# Tuning a nanobody against a Spirosoma VRR-NUC protein

The target is a VRR-NUC domain-containing protein from Spirosoma.

Target sequence: MSMTSDEYQRYIKENSGGSAKIKTRLVAPKKHADTMSAEQYRAEHVDKSEHGLQARCVEWFRIQYPNLLLFAVPNTALRSFGLAAKLQEEGMVAGIPDLVLAYPHKGKPGLYIEMKTMQKHSKPSDEQLTIHAYLRAVGYEVAIPRTFEEFQKAITDYLDGY

Starting nanobody, numbered sequentially along the chain: EVQLLESGGGEVQPGGSLRLSCAASGFTVGKSVMSWYRQAPGKQREWVSTILLYGIIFYAESVKGRFTISRDNAKNTLYLQMSSLRAEDTAVYYCAKMEDAGDIDRPEYYGYWGQGTLVTVKP

A model of the two together, with the target as the first chain:
Amino acid sequence: MSMTSDEYQRYIKENSGGSAKIKTRLVAPKKHADTMSAEQYRAEHVDKSEHGLQARCVEWFRIQYPNLLLFAVPNTALRSFGLAAKLQEEGMVAGIPDLVLAYPHKGKPGLYIEMKTMQKHSKPSDEQLTIHAYLRAVGYEVAIPRTFEEFQKAITDYLDGY
Amino acid sequence: EVQLLESGGGEVQPGGSLRLSCAASGFTVGKSVMSWYRQAPGKQREWVSTILLYGIIFYAESVKGRFTISRDNAKNTLYLQMSSLRAEDTAVYYCAKMEDAGDIDRPEYYGYWGQGTLVTVKP
Repeated sequence: MSMTSDEYQRYIKENSGGSAKIKTRLVAPKKHADTMSAEQYRAEHVDKSEHGLQARCVEWFRIQYPNLLLFAVPNTALRSFGLAAKLQEEGMVAGIPDLVLAYPHKGKPGLYIEMKTMQKHSKPSDEQLTIHAYLRAVGYEVAIPRTFEEFQKAITDYLDGY
Repeated sequence: EVQLLESGGGEVQPGGSLRLSCAASGFTVGKSVMSWYRQAPGKQREWVSTILLYGIIFYAESVKGRFTISRDNAKNTLYLQMSSLRAEDTAVYYCAKMEDAGDIDRPEYYGYWGQGTLVTVKP
């Protein structure tokens, strides 16, 4: 049974108005991207501080180990719920670390790196703790550097004897 | 506020069974690293079991094959099914939620603890 374009649009608005018609679920979720909450704004500014540290760390790594692959897993953008939901449908996992060193060494298949600052509010989330525990349980190394120097040490310790 | 409430303890004969429950509020059990610990009189807290995502479960050697950890995400509840109980299993049993990154079998990384439930296995 088919419906007209007008019937479809009314159905998508979820308005049952006393006169129900046969509807289809072909419409993608509505986007909520045009506004940003104060909480989202604050989160982006905290991430900005971590961004600077991460960028410096990646630059150093690329100079020191030009033949090794270090890649970022971008954090979920907090610009809208629509974008976050879309990324999760596409396979993004809450709590995944920021960087992956894709090089097996000393019996470990790779190193995951969660970048944190020394700020008081930089504790790992529950999702991060769960993913870190999973990664370690299946054999990966996980490091949580809070400074450039801690990042360098995590890399050199992992790559000891490279 | 994170709260953990253990229940299901009691007295049991050697070889018997008990099922412990840990009702949680203020967080989602299914998204957290959750563990059972126990503490016998005069002893330090001992790690018993941890449940992770994707069905990965760890047990202390002393309880392997006798205890089963599980969770019910709809009820936000952690369980410990204990069977073939022995006198050395007598302890207060605690559920715990990880707060800091670290080893899953070390109590210093768990920031939230229940009040405990007493299990007594008669001699």

All structures and binding effects here come from computation, and it would take experiments to confirm them.

## The middle of CDR3

The first design puts proline in place of Asp103, in the binder's third recognition loop, CDR3. The predicted effect is neutral. Neither residue makes a lasting contact with the target, which may be why losing a charge and restricting the backbone here matter so little. The starting nanobody remains the best design so far, and each substitution is made on it until another design surpasses it.

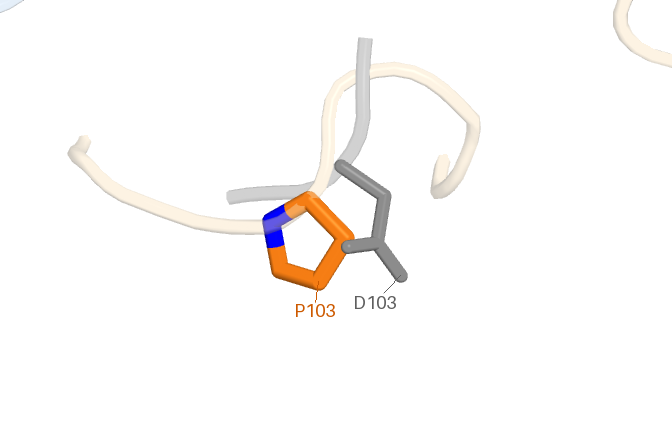
Proline in place of binder Asp103, with the old side chain gray and the new one orange; target residues, blue in these close-ups, are too distant to appear. Throughout, dashed lines are the polar contacts of just the one model drawn; a bond that most other predictions lack is treated as absent in the text.

Threonine in place of the binder's Asp100 leaves the design about level by the score. The aspartate forms a salt bridge with target Lys123, whereas threonine only grazes target Leu129. Elsewhere, binder Leu52 gains packing against target Tyr134. Either the salt bridge is worth little or the new packing makes up for it.

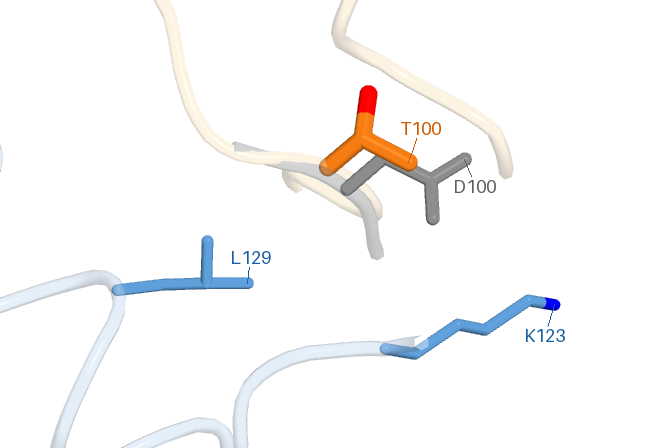
Threonine in place of binder Asp100, with target Lys123 and Leu129.

With tyrosine in place of Gly102, the nanobody is expected to be a far weaker binder. The glycine lies just within reach of target Arg136, while the tyrosine variant cannot be placed reliably on the target. A large ring may not fit here, or the loop may need glycine's unusual backbone freedom.

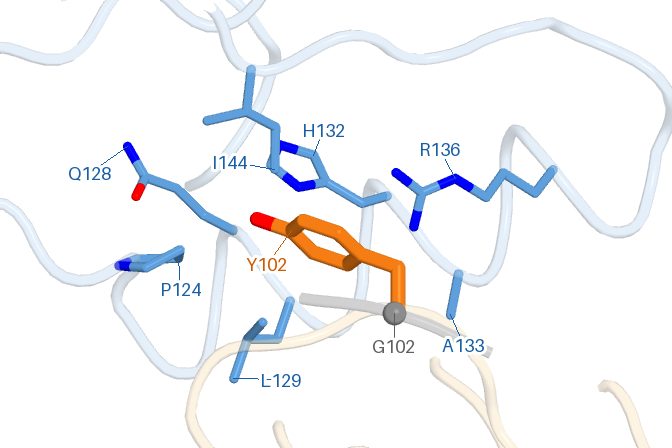
Tyrosine in place of binder Gly102, overlaid on the earlier pose, with target residues including Leu129, His132, Ala133 and Arg136.

## CDR1 and CDR3 along the target helix

Serine in place of Val33, in the binder's CDR1, has a strongly negative predicted effect. Valine rests against Leu129 and Thr130 on a target helix, and with serine no convincing complex emerges. Putting a polar hydroxyl where a hydrophobic contact used to be is a plausible cause.

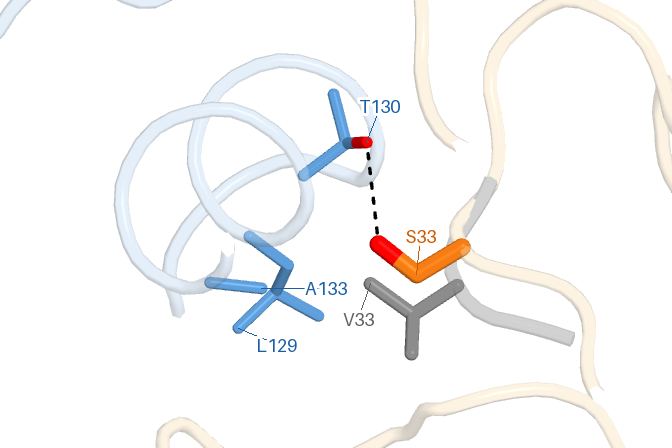
Serine in place of binder Val33, with target Leu129, Thr130 and Ala133.

A design with alanine in place of binder Gly102 is far inferior by the score. Glycine's light contact with target Arg136 gives way to an uncertain binding arrangement, although only a methyl group has been added. This suggests that the trouble goes beyond tyrosine's bulk, and that even a minimal side chain may crowd the site or distort the loop.

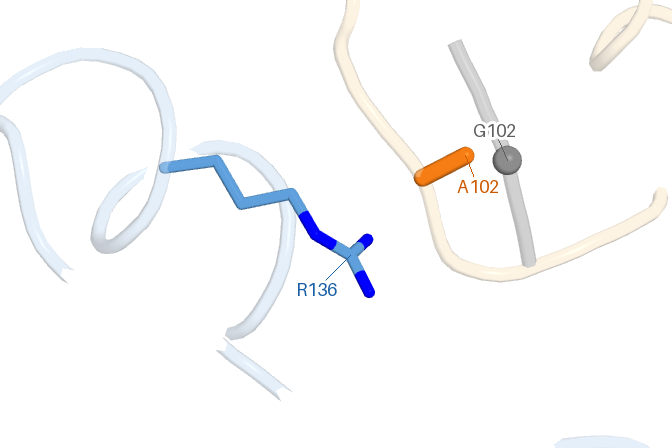
Alanine in place of binder Gly102, with target Arg136.

Isoleucine in place of the nanobody's Val33 is expected to give a much weaker binder. It keeps the branched, hydrophobic character that valine offers target Leu129 and Thr130, yet the variant has no dependable pose. One extra carbon may be too much so close to the helix.

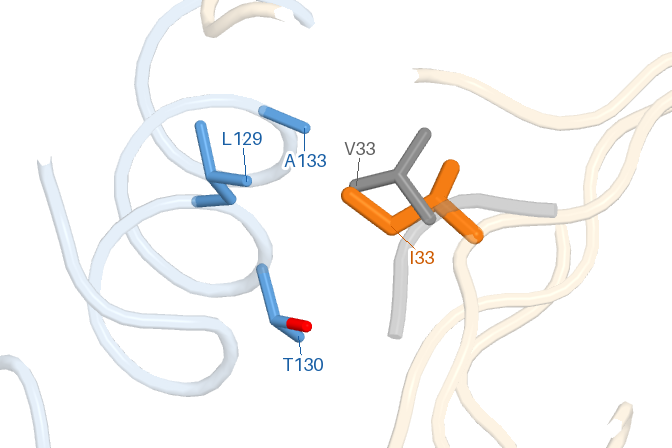
Isoleucine in place of binder Val33, with target Leu129, Thr130 and Ala133.

Glutamate in place of binder Asp100 makes essentially no difference to the score. The charge is preserved, but the longer side chain only brushes target Lys123 and Leu129, and the salt bridge disappears. Binder Val33 also loses its packing against target Leu129. Two substitutions have now removed this bridge at no clear cost, so it appears dispensable.

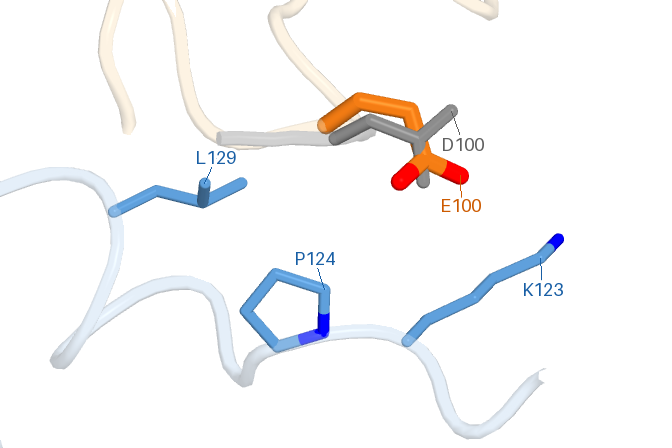
Glutamate in place of binder Asp100, with target Lys123, Pro124 and Leu129.

For isoleucine in place of Met98, in the binder's CDR3, the predicted effect is large and negative. Methionine lies against target Leu129, while the variant's placement is too uncertain to read contacts from. Both residues are hydrophobic, so shape is the likelier issue: methionine is slender and flexible, and isoleucine branches right beside the backbone.

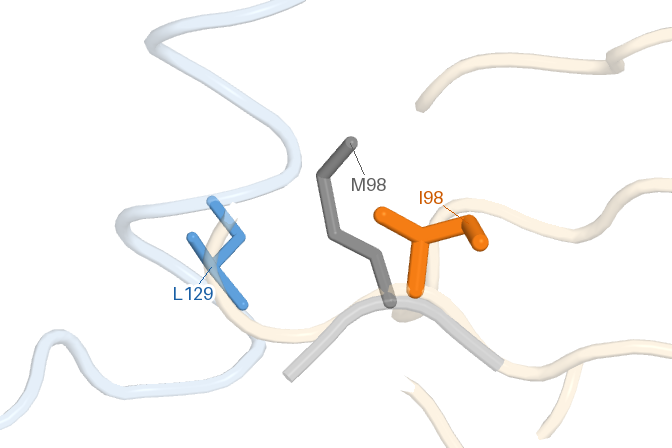
Isoleucine in place of binder Met98, overlaid on the earlier pose, with target Leu129.

With glycine in place of binder Val33, the design is superior by the score. Valine's packing against target Leu129 and Thr130 shrinks to a faint contact with Thr130, and the nanobody shifts on the target. Binder Lys31 gives up a backbone hydrogen bond to target Thr130 and settles against target Glu127. Binder Ser32 gains a hydrogen bond to target Asp126. In the binder's CDR2, Leu52 gains packing with target Thr130, while Tyr54 loses its packing with target Tyr134.

The benefit seems to come from this reseating. Smaller is not simply better, given the serine result, so the shift may require having no side chain at all. This becomes the best design so far, and Gly33 is carried forward.

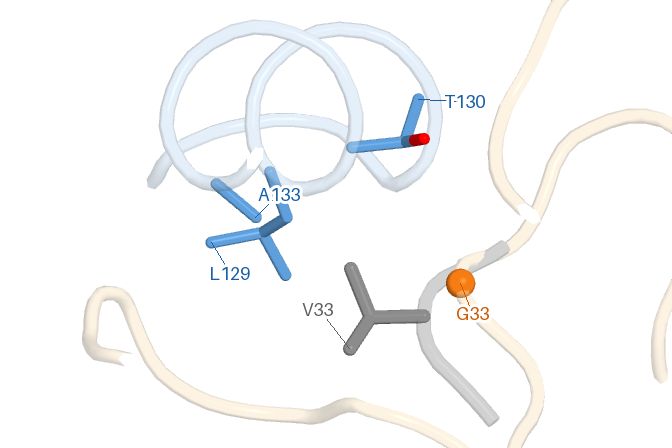
Glycine in place of binder Val33, with target Leu129, Thr130 and Ala133.

## The target's polar residues, from Lys123 to Arg136

Aspartate in place of Glu99, in the binder's CDR3, is expected to bind about as well as the best design so far. Glutamate forms a salt bridge with target Lys123 but also sits near the negative charge of target Asp126. The shorter aspartate merely skims target Lys123 and Leu129. Losing an attraction and a repulsion together may cancel out, and Glu99 stays.

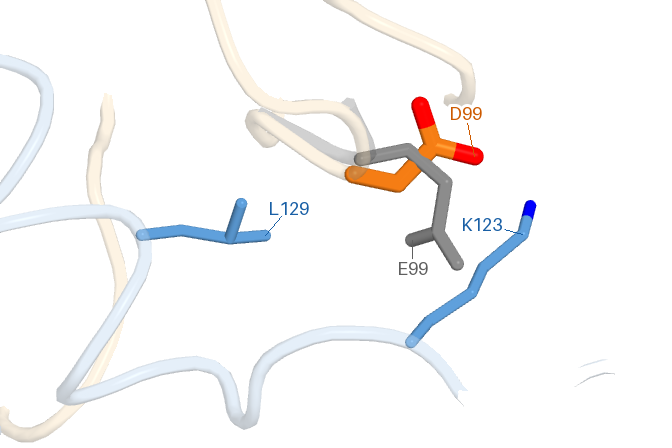
Aspartate in place of binder Glu99, with target Lys123 and Leu129.

Tyrosine in place of binder Gly102, now alongside Gly33, again has a strongly negative predicted effect. In the shifted pose, Gly102 lightly contacts target Ala133 and Arg136, and with tyrosine the complex is poorly defined. The shift has apparently made this position no more tolerant.

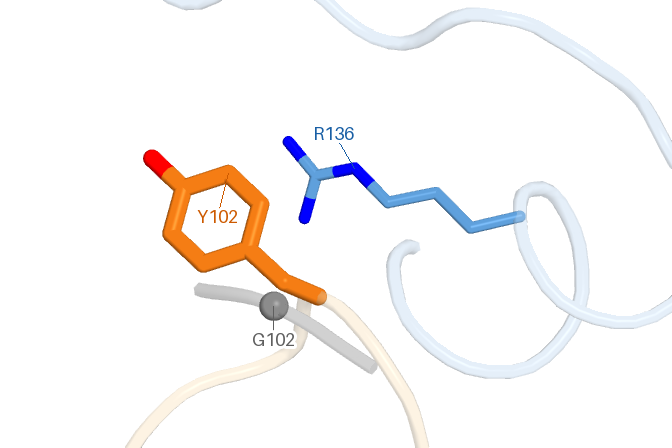
Tyrosine in place of binder Gly102, with target Arg136.

Putting tyrosine in place of Lys31, in the binder's CDR1, makes the design far inferior by the score. Lysine lies along target Glu127, and their backbones share a hydrogen bond. Tyrosine makes only glancing contacts with target Asp126, Glu127 and Thr130. Binder Leu53 also loses both its packing against target Ala94 and its backbone hydrogen bond to target Thr130. A flexible, positive side chain probably suits this acidic patch better than a rigid ring, which seems to unsettle neighboring CDR2 as well.

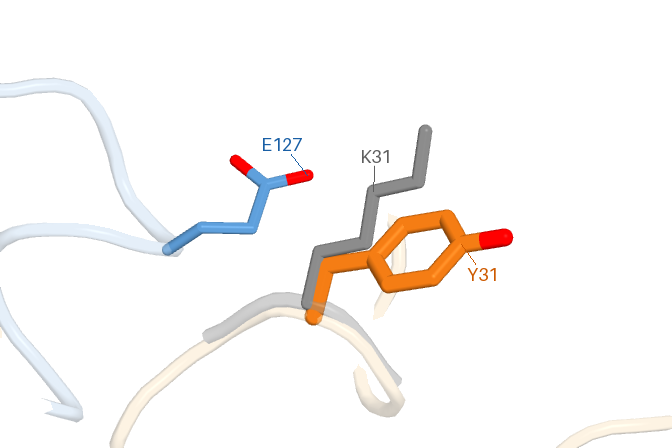
Tyrosine in place of binder Lys31, with target Glu127.

The nanobody with glutamate in place of Gly102 is expected to be a far weaker binder. Glycine sits near target Ala133 and Arg136, and an acid could in principle pair with that arginine, but no trustworthy pose results. Aromatic, small and acidic replacements all fare badly, which points to a need for glycine itself.

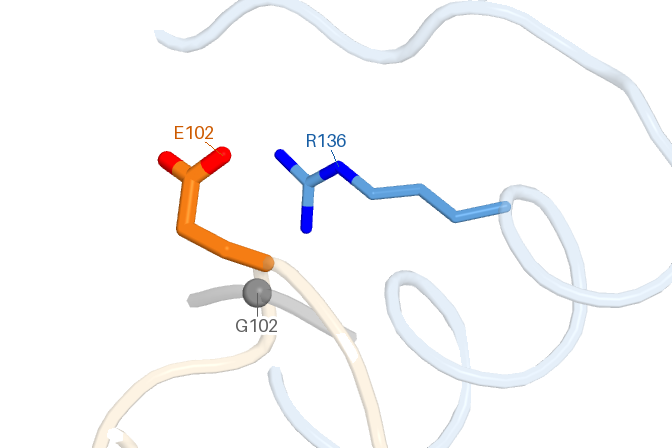
Glutamate in place of binder Gly102, overlaid on the earlier pose, with target Arg136.

Serine in place of binder Ala101 has a positive predicted effect. Alanine only grazes target Leu129, Arg136 and Ile144. Serine hydrogen bonds to target His132 and Arg136 and also fits against the histidine. Some contacts go: binder Ser32 loses its hydrogen bond to target Asp126, and binder Tyr54 and Met98 stop packing against target Ile131 and Leu129, respectively.

A small hydroxyl that reaches two polar partners appears to outweigh those losses. The design carrying both Gly33 and Ser101 is now the best design so far.

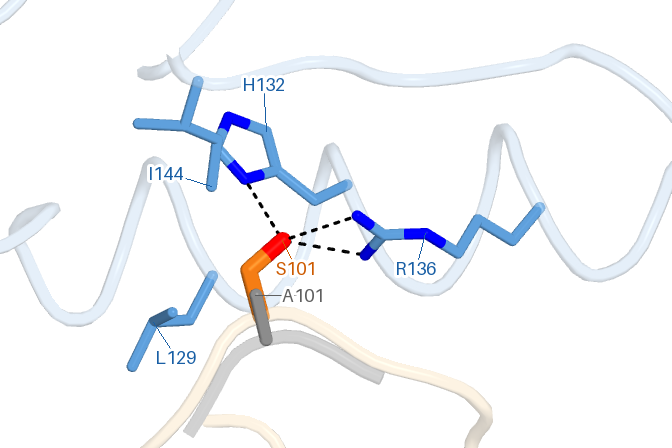
Serine in place of binder Ala101, with target Leu129, His132, Arg136 and Ile144.

## CDR2 and CDR1 around target Thr130

Histidine in place of Leu53, in the binder's CDR2, leaves the design far inferior by the score. Leucine nestles against target Ala94, Glu127 and Thr130, with a backbone hydrogen bond to Thr130. The histidine variant has no well-defined position on the target. A flat, polar ring is probably a poor match for this spot, where a target loop meets the helix.

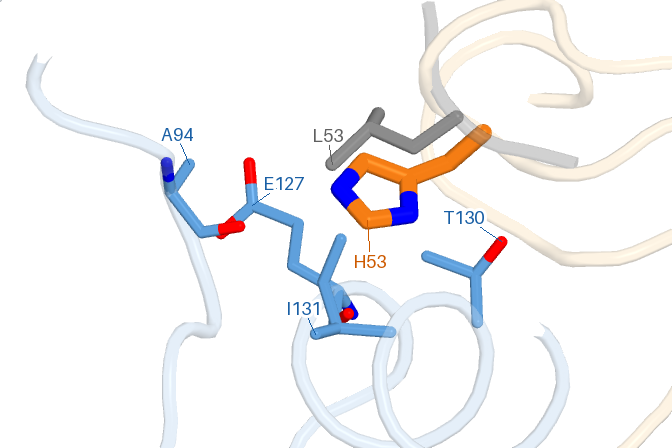
Histidine in place of binder Leu53, overlaid on the earlier pose, with target Ala94, Glu127, Thr130 and Ile131.

With tyrosine in place of the nanobody's Leu52, a much weaker binder is expected. Leucine covers Thr130, Ala133 and Tyr134 on the target helix, and the tyrosine variant yields no reliable complex. The leucine likely fills this space already, leaving little room for a longer, stiffer side chain.

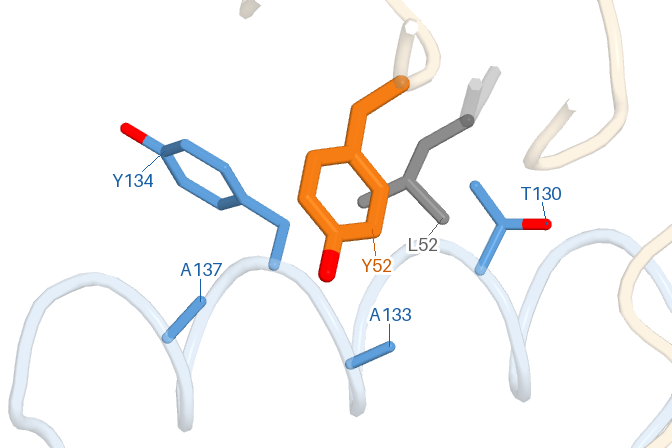
Tyrosine in place of binder Leu52, with target Thr130, Ala133, Tyr134 and Ala137.

The predicted effect of tyrosine in place of binder Gly33 is strongly negative. Glycine makes only slight contact with target Thr130, and with tyrosine the binding arrangement becomes uncertain. This fits the idea that the position is most useful when it leaves room for the helix.

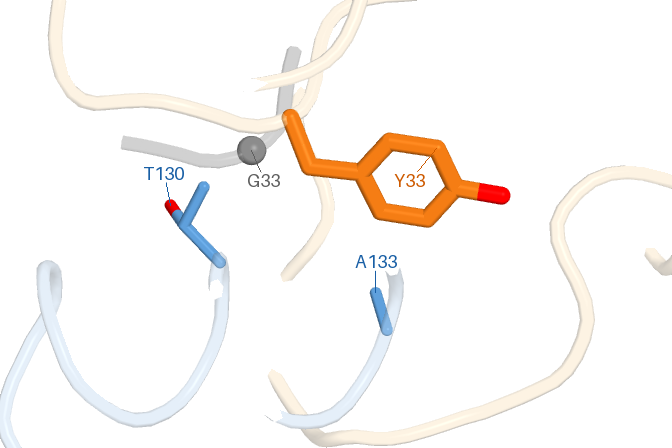
Tyrosine in place of binder Gly33, with target Thr130 and Ala133.

## The whole interface

The best design overall has glycine in place of Val33 and serine in place of Ala101. It is far superior to the starting nanobody by the score, and its interface is predicted with moderate confidence.

Final sequence: EVQLLESGGGEVQPGGSLRLSCAASGFTVGKSGMSWYRQAPGKQREWVSTILLYGIIFYAESVKGRFTISRDNAKNTLYLQMSSLRAEDTAVYYCAKMEDSGDIDRPEYYGYWGQGTLVTVKP

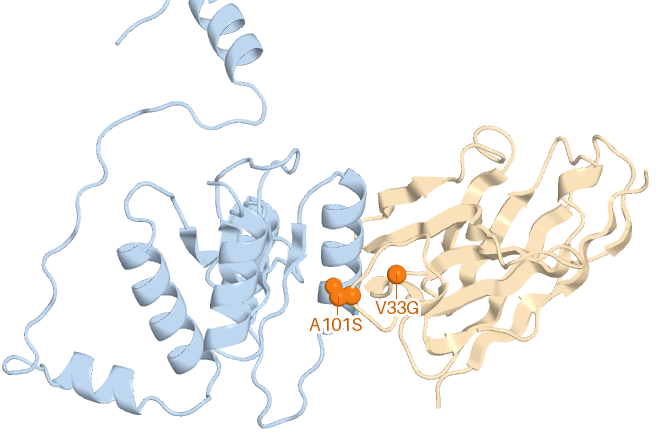
The final complex, with the target pale blue, the binder pale orange and the substitutions at binder positions 33 and 101 marked by orange spheres.

The predictions favor a binder that lays hydrophobic side chains along the target helix from Glu127 to Ala137. CDR2 supplies much of this packing. Binder Leu52 and Leu53 gather around target Thr130, binder Ile56 and Phe58 meet target Tyr134, and binder Tyr54 reaches the target loop at Val93 and Ala94. From the binder's CDR3, Met98 and Ile104 cover target Ala133. Of these binder residues, only the two leucines and the methionine are tested by substitution, and each is strongly preferred to its one alternative.

Around that core, the favored polar contacts are binder Lys31 against target Glu127 and a small hydroxyl at binder position 101 for target His132 and Arg136. Binder Lys97 forms a salt bridge with target Asp126 in both the starting and final models, though its value is untested. The bridges to target Lys123 appear optional, and binder positions 99, 100 and 103 tolerate the substitutions tried.

The predictions also favor glycine at binder positions 33 and 102, where every side chain tried does worse even though the glycines make little contact themselves. They argue against rings at binder positions 31, 52 and 53, and against branching near the backbone at position 98. This target seems to suit a close fit to its helix, with compact hydrogen-bonding groups where partners are in reach and no added bulk.